# Designing a minibinder for a winged helix-turn-helix transcriptional regulator

Target sequence: MRLSDIERKIVECFKNAESRDLSINEVAKLAGISRITASKYIEVLCARGILVHTRRIGKAKMFKIAPEYEKAKATAESKEEKPTIKVEFLKSFLKYRAGQTVLLEEDEAREYIKSGIAREKKV

Starting binder: SPMEEMRREARIRRALRLLAIRYVQVREAGPSARNRRALRMLRRAMRRLIRRAAPGNEQAKDVAAYLNQ

Co-folded model of the target and the binder:
Amino acid sequence: MRLSDIERKIVECFKNAESRDLSINEVAKLAGISRITASKYIEVLCARGILVHTRRIGKAKMFKIAPEYEKAKATAESKEEKPTIKVEFLKSFLKYRAGQTVLLEEDEAREYIKSGIAREKKV
Amino acid sequence: SPMEEMRREARIRRALRLLAIRYVQVREAGPSARNRRALRMLRRAMRRLIRRAAPGNEQAKDVAAYLNQ
Repeated sequence: MRLSDIERKIVECFKNAESRDLSINEVAKLAGISRITASKYIEVLCARGILVHTRRIGKAKMFKIAPEYEKAKATAESKEEKPTIKVEFLKSFLKYRAGQTVLLEEDEAREYIKSGIAREKKV
Repeated sequence: SPMEEMRREARIRRALRLLAIRYVQVREAGPSARNRRALRMLRRAMRRLIRRAAPGNEQAKDVAAYLNQ
């Protein structure tokens, strides 16, 4: 599910704060929205695991981008950049045997094809 | 950072693949004093990278098993 324009603005406020937590009032000022709107969307973003409540300073709740969200996003971006190629090994190599057909990540497969230890198998 | 660790492990995987490819090429070129020395140097380089790899680095595990056969 994608972020709305308002949600995107709020997340950018937290990114620009360089890991400093922010209050609802601070987010409202930075994003140019009402405190009520900021509070509503911050609560939604917390429920979605994008933000976390960190501490309270007096009556003000403080928030930041969830570390687990940043970790999960980095992992997802890495996985999305892993196209694969089917290859046939022409000789035994590491755990692979000559004649074996294997589906490999493109970077790895192209290195084996270039070196002549495997060939691309489209079928 | 998690991103920097991922990039470091990717560099180790690629380096191990290239060294293992070269190792097989030298071994297939036949026995000679020059080739035996090259194989020793390649084994040492691969083992050094394996020691630096994180426990979850599957390429390092595959190369280590290969070198120990």

All structures and binding effects here come from computer prediction, not laboratory measurement.

## 1. R17E + L18M + E28F + Q59E

In the starting binder, our first parent, R17 packs against target E108 and Y112 and forms a salt bridge with E111. Binder E28 pairs with target K91, while L18 and Q59 only graze the target. What do these swaps do?

Prediction: The mutant is far less likely to bind, and the model cannot place it confidently. Removing salt bridges and adding acids near target glutamates may both hurt.

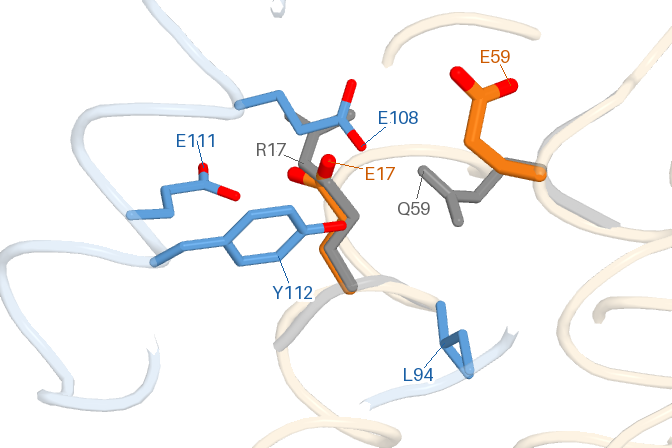
R17E and Q59E overlaid on the parent's pose near target L94, E108, E111 and Y112, with old side chains gray, new ones orange and target residues blue. Here and below, any dashes link polar atoms that lie close in one sampled model; the discussion ignores those that don't recur across predictions.

## 2. M3E + Q25H

On the binder's first helix, M3 rests on target A74 and Q25 brushes target S115. How does this mutant fare?

Prediction: Its modelled chance of binding is about the same, so the parent stays. The pose shifts, E3 loses contact, and H25 packs against S115 and hydrogen-bonds to its backbone. Gain and loss may cancel.

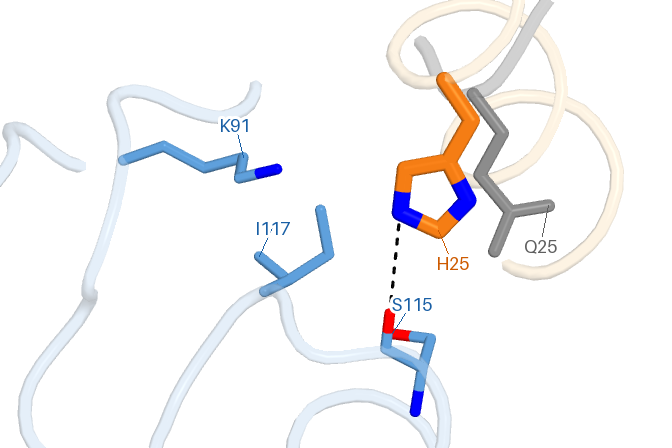
Q25H with target K91, S115 and I117.

## 3. E9Q + Q59R

Binder E9 has no lasting contact, and Q59, on the third helix, skims target L94, E108 and Y112. What follows from swapping them?

Prediction: Binding becomes far less likely, with no reliable pose. Arginine might seem to suit E108, but position 59 may tolerate charge of either sign poorly. Neither swap is tested alone.

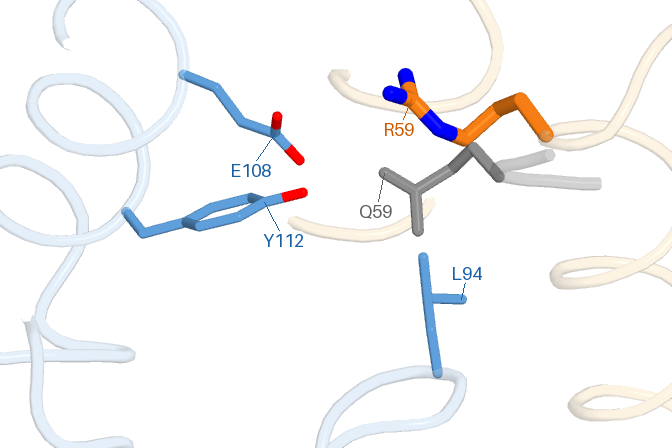
Q59R with target L94, E108 and Y112.

## 4. Y66L

Binder Y66, late in the third helix, lies against target L94. What happens with a smaller, aliphatic side chain?

Prediction: The model sees little difference, and the parent stays. L66 still packs on L94, while other contacts come and go. Tyrosine's ring and hydroxyl appear dispensable.

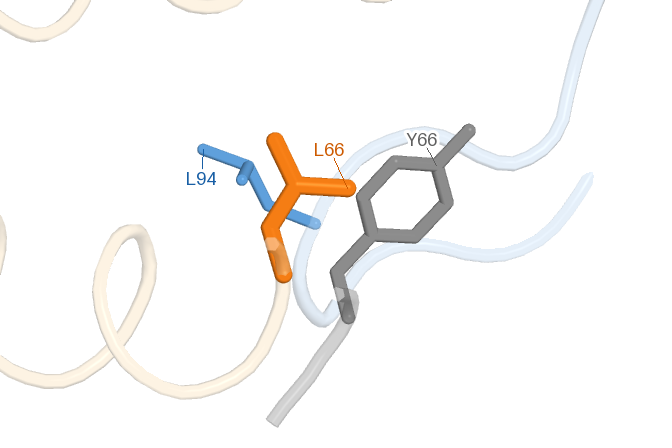
Y66L with target L94.

## 5. R17V + L18E + Q25A + Y66E

Binder R17 pairs with target E111, L18 grazes that glutamate, Q25 brushes target S115, and Y66 covers target L94. How do these swaps play out?

Prediction: This mutant is far less likely to bind. In a shifted pose, V17 packs on E111 and Y112 without a salt bridge, and A25 loses contact. E18 sits near the like-charged E111 and E66 against nonpolar L94, both plausible penalties.

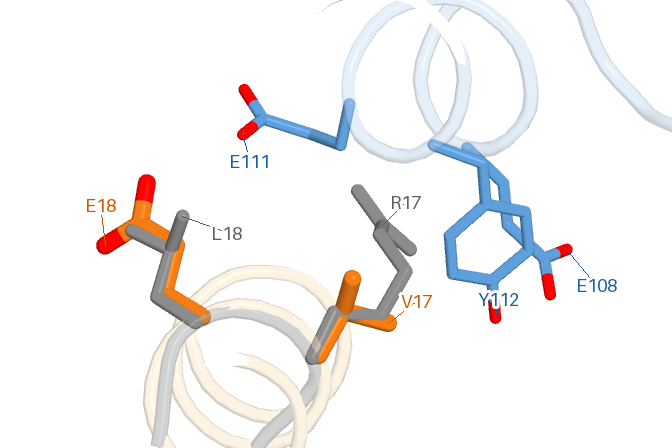
R17V and L18E near target E108, E111 and Y112, with the parent overlaid on the new pose.

## 6. R17F + D62Y

Binder R17 and D62 form salt bridges with target E111 and K95, respectively. What do aromatic rings do here?

Prediction: The model finds binding far less likely and settles on no pose. Neither ring can pair charges, and their bulk may fit poorly.

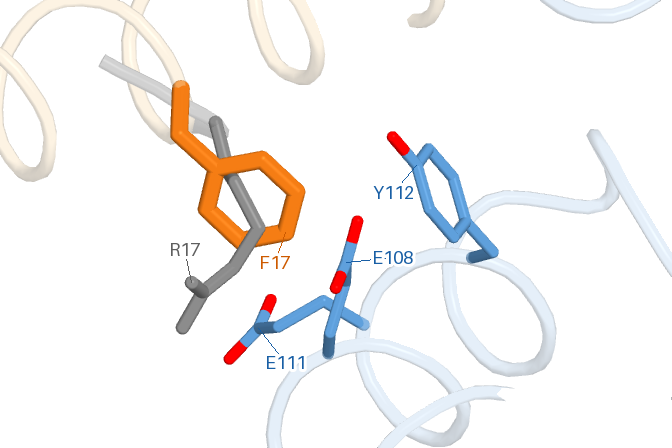
R17F with target E108, E111 and Y112.

## 7. M3S + I21Y

Binder M3 touches target A74, while I21, on the same helix, nestles against target F93, Y112 and S115. What is the effect?

Prediction: The chance of binding falls sharply. S3 loses contact. Y21 reaches target I117 and hydrogen-bonds to the S115 backbone, but leaves Y112. Binder R14 loses its salt bridge to target E111, and E28 its packing on target K91. Since losing M3 was tolerated in mutant 2, tyrosine's bulk is the likelier cause.

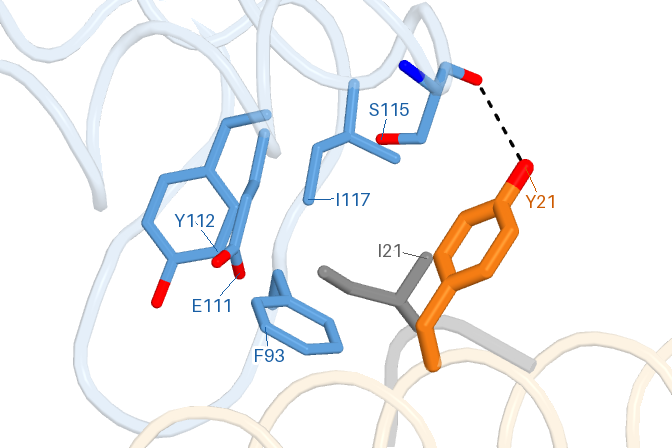
I21Y with target F93, Y112, S115 and I117.

## 8. M3E + L18I + Q59F + Y66M

Binder M3 and Y66 pack on target A74 and L94, whereas L18 and Q59 make only glancing contacts. How does this combination compare?

Prediction: It is about as likely to bind as the parent, which stays. E3 and I18 have no steady contact, while F59 and M66 both meet L94. That leucine seems to accept varied nonpolar partners.

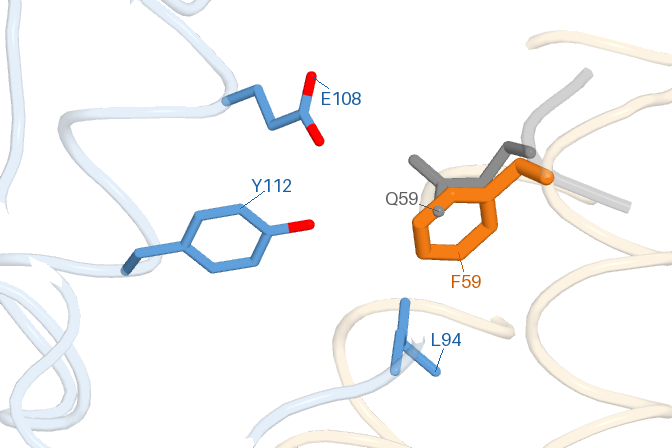
Q59F with target L94, E108 and Y112.

## 9. R14Q + A20M + I21Y + Y66M

Binder R14 pairs with target E111, A20 and I21 lie on target F93, and Y66 on target L94. Where do these swaps lead?

Prediction: The mutant is far less likely to bind, and its placement is uncertain. Glutamine cannot keep the salt bridge, and larger residues at 20 and 21 may crowd F93.

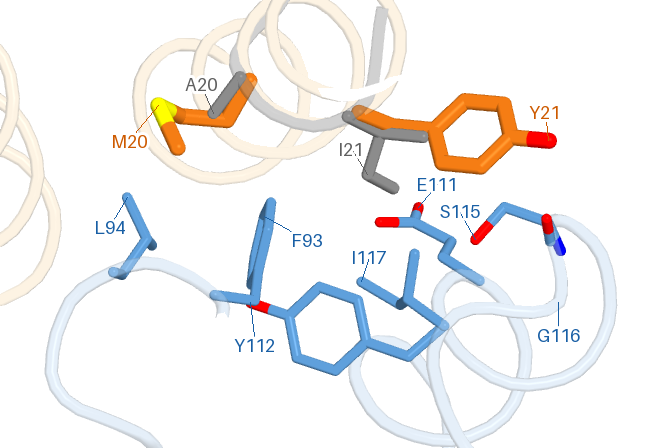
I21Y and A20M overlaid on the parent's pose near target F93, L94, Y112 and S115.

## 10. Y66W

Binder Y66 packs against target L94. What happens with a larger ring?

Prediction: Binding is more likely, and this mutant becomes the parent. W66 keeps the L94 contact, binder V63 loosens from it, and binder I21 gains target I117. Tryptophan's broad face probably covers this nonpolar loop better.

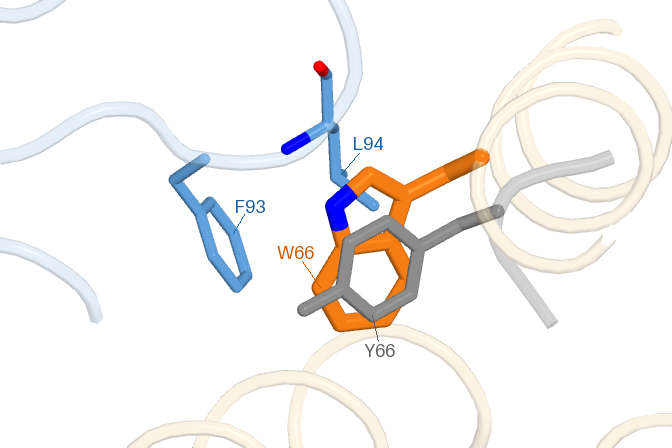
Y66W with target F93 and L94.

## 11. V24L + Q59M

Binder V24 touches target F93, and Q59 skims target L94, E108 and Y112. What do these nonpolar swaps bring?

Prediction: The model rates binding more likely, so both carry forward. L24 spans F93 and target I117, M59 remains in light contact, and binder I21 loses its packing on target S115. Leucine's extra reach is a plausible reason, though methionine may contribute.

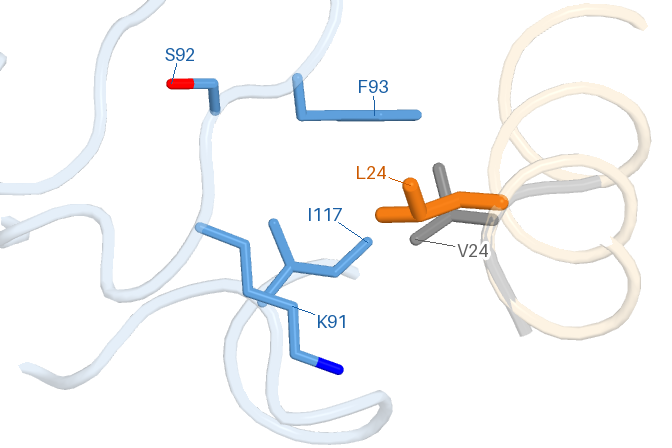
V24L with target K91, S92, F93 and I117.

## 12. R27K

Binder R27, on the first helix, has no steady target contact. What does lysine do there?

Prediction: The likelihood of binding barely moves, and the parent stays. K27 keeps the charge and likewise makes no lasting contact.

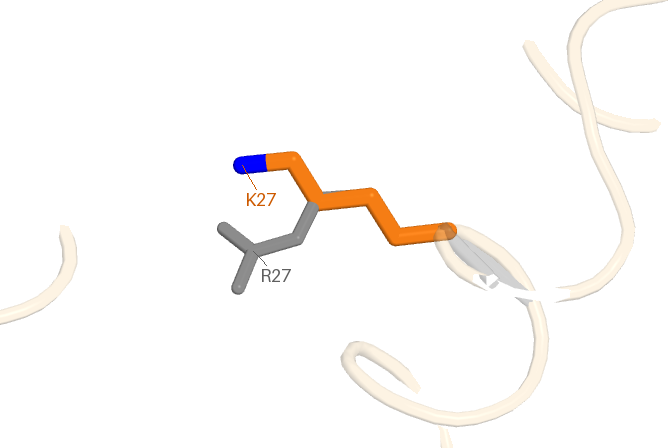
R27K, with the parent overlaid on the new pose and no target residue close enough to draw.

## 13. D62P + Q69M

Binder D62 forms a salt bridge with target K95, and the terminal Q69 grazes target L94. How does this mutant do?

Prediction: It is less likely to bind. P62 only brushes L94, and M69 has no steady partner. Proline removes the charge pair and may also distort the third helix.

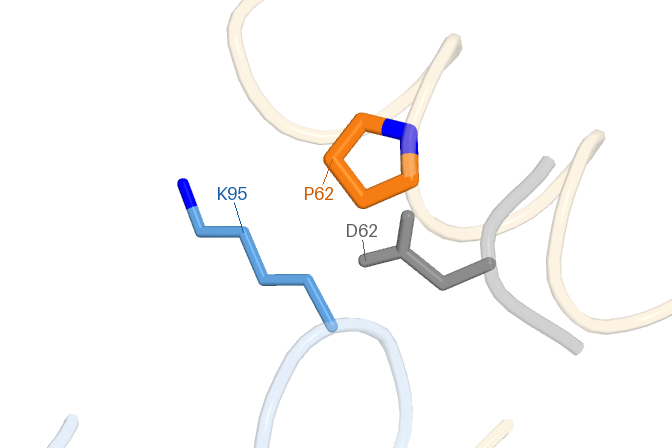
D62P with target K95.

## 14. E58Q

Binder E58, on the third helix, has no lasting target contact. What comes of neutralizing it?

Prediction: The chance of binding is essentially unchanged, so the parent stays. Q58 also lacks a partner, suggesting this charge matters little.

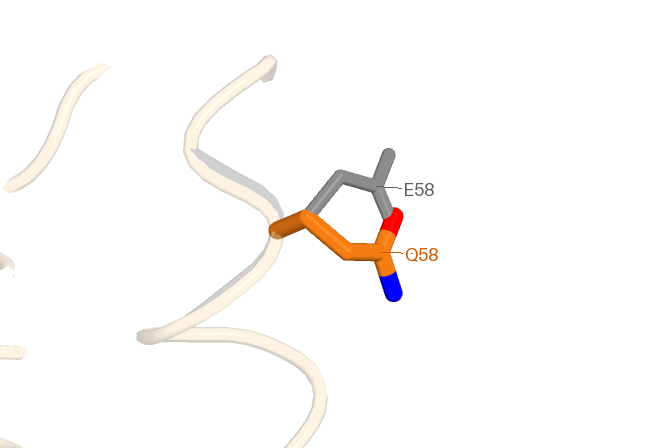
E58Q, with the parent overlaid on the new pose and no target residue within drawing range.

## 15. E9Q + R17I + Q25H + R52Q

Binder R17 packs on target E108 and Y112 and pairs with E111. Binder Q25 brushes target S115, while E9 and R52 lack steady contacts. What results?

Prediction: This mutant is more likely to bind and becomes the parent. I17 packs on E108 and E111, and H25 hydrogen-bonds to the S115 backbone. Binder R13 now forms salt bridges with target E105, D107 and E108, perhaps taking over R17's charge-pairing role. No single swap can be credited.

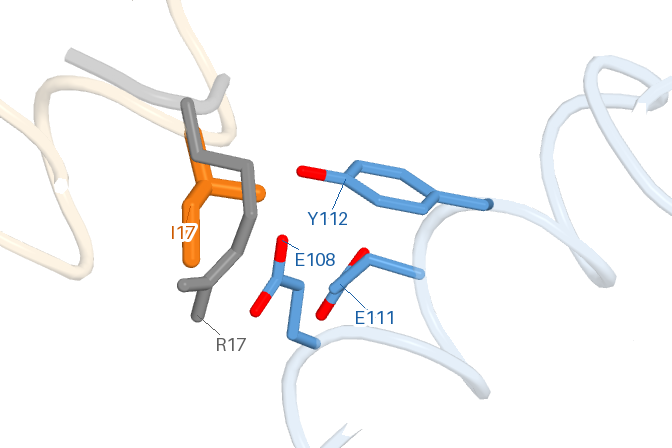
R17I with target E108, E111 and Y112.

## 16. V63W + W66I

Binder V63 grazes target L94, and W66 by now covers both L94 and F93. What if the tryptophan changes position?

Prediction: By the model, binding is far less likely. W63 and I66 both pack on L94, but neither reaches F93. Lost coverage or crowding at 63 could be responsible.

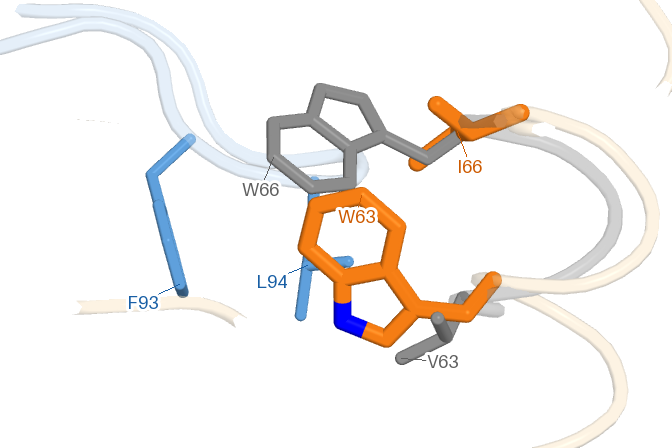
W66I and V63W near target F93 and L94, with the parent overlaid on the new pose.

## 17. I17R + L24Q + M59F + W66F

Binder I17 and M59 rest on target E108, L24 on target F93 and I117, and W66 on target F93 and L94. How do these swaps compare?

Prediction: The likelihood of binding drops steeply. R17 regains its bridge to target E111, but binder R13 loses its salt bridges. Q24 loses I117, F66 loses F93, and F59 meets L94 instead of E108. Thinner nonpolar packing and lost charge pairs probably both contribute.

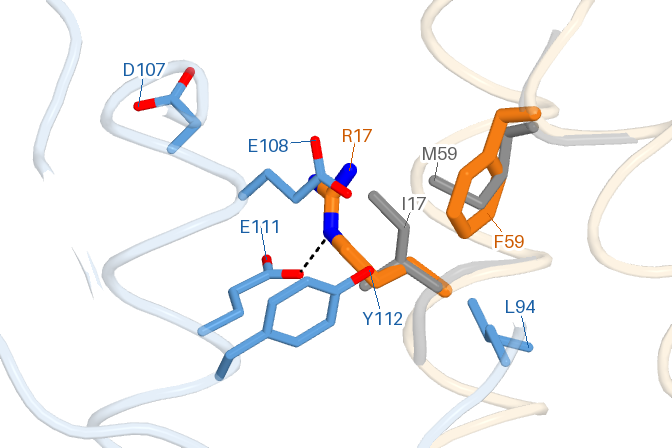
I17R and M59F near target L94, E108, E111 and Y112, with the parent overlaid on the new pose.

## 18. A20L + I21L

Binder A20 lies against target F93, and I21 against target F93, E111, Y112, S115 and I117. What do leucines do here?

Prediction: The mutant is far less likely to bind. L20 adds target L94 and L21 keeps the same partners, but binder L24 leaves I117 and H25 leaves S115. Extra bulk or altered branching may displace the helix.

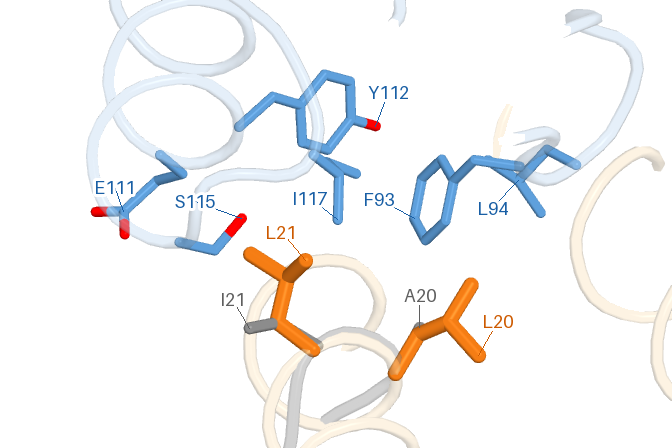
I21L and A20L near target F93, L94, S115 and I117, with the parent overlaid on the new pose.

## The resulting design

Mutant 15 is the best overall, carrying E9Q + R17I + V24L + Q25H + R52Q + Q59M + Y66W. By the model, it is far more likely to bind than the starting binder, and its interface is confidently placed.

Final binder: SPMEEMRRQARIRRALILLAIRYLHVREAGPSARNRRALRMLRRAMRRLIRQAAPGNEMAKDVAAWLNQ

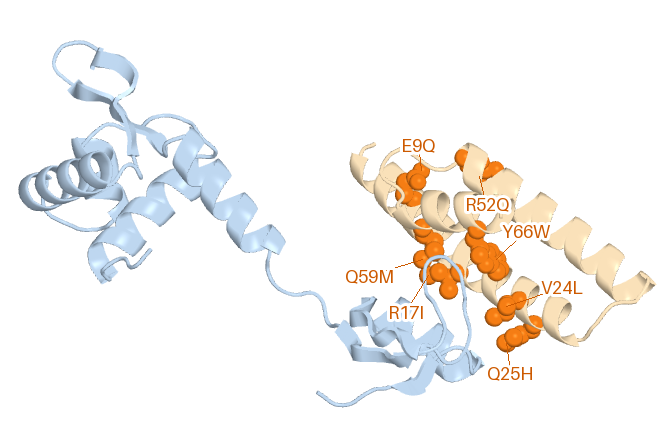
The final complex, with the target pale blue, the binder pale orange and side chains that differ from the start as orange spheres.

## What this target wants

The predictions favor nonpolar cover for target F93, L94 and I117: small A20, branched I21, leucine at 24 and tryptophan at 66 on the binder. Only the tryptophan's benefit was isolated.

Around that core, they favor complementary charges: binder R13 and R14 facing target E105, D107, E108 and E111, and binder E28 and D62 facing target K91 and K95. Binder I17, L18 and M59 pack against target glutamates, while H25 hydrogen-bonds to the backbone of target S115.

The predictions argue against acids at binder positions 17 and 18, charge at 59, proline at 62, and extra bulk at 20, 21 or 63, though each was tried only alongside other swaps.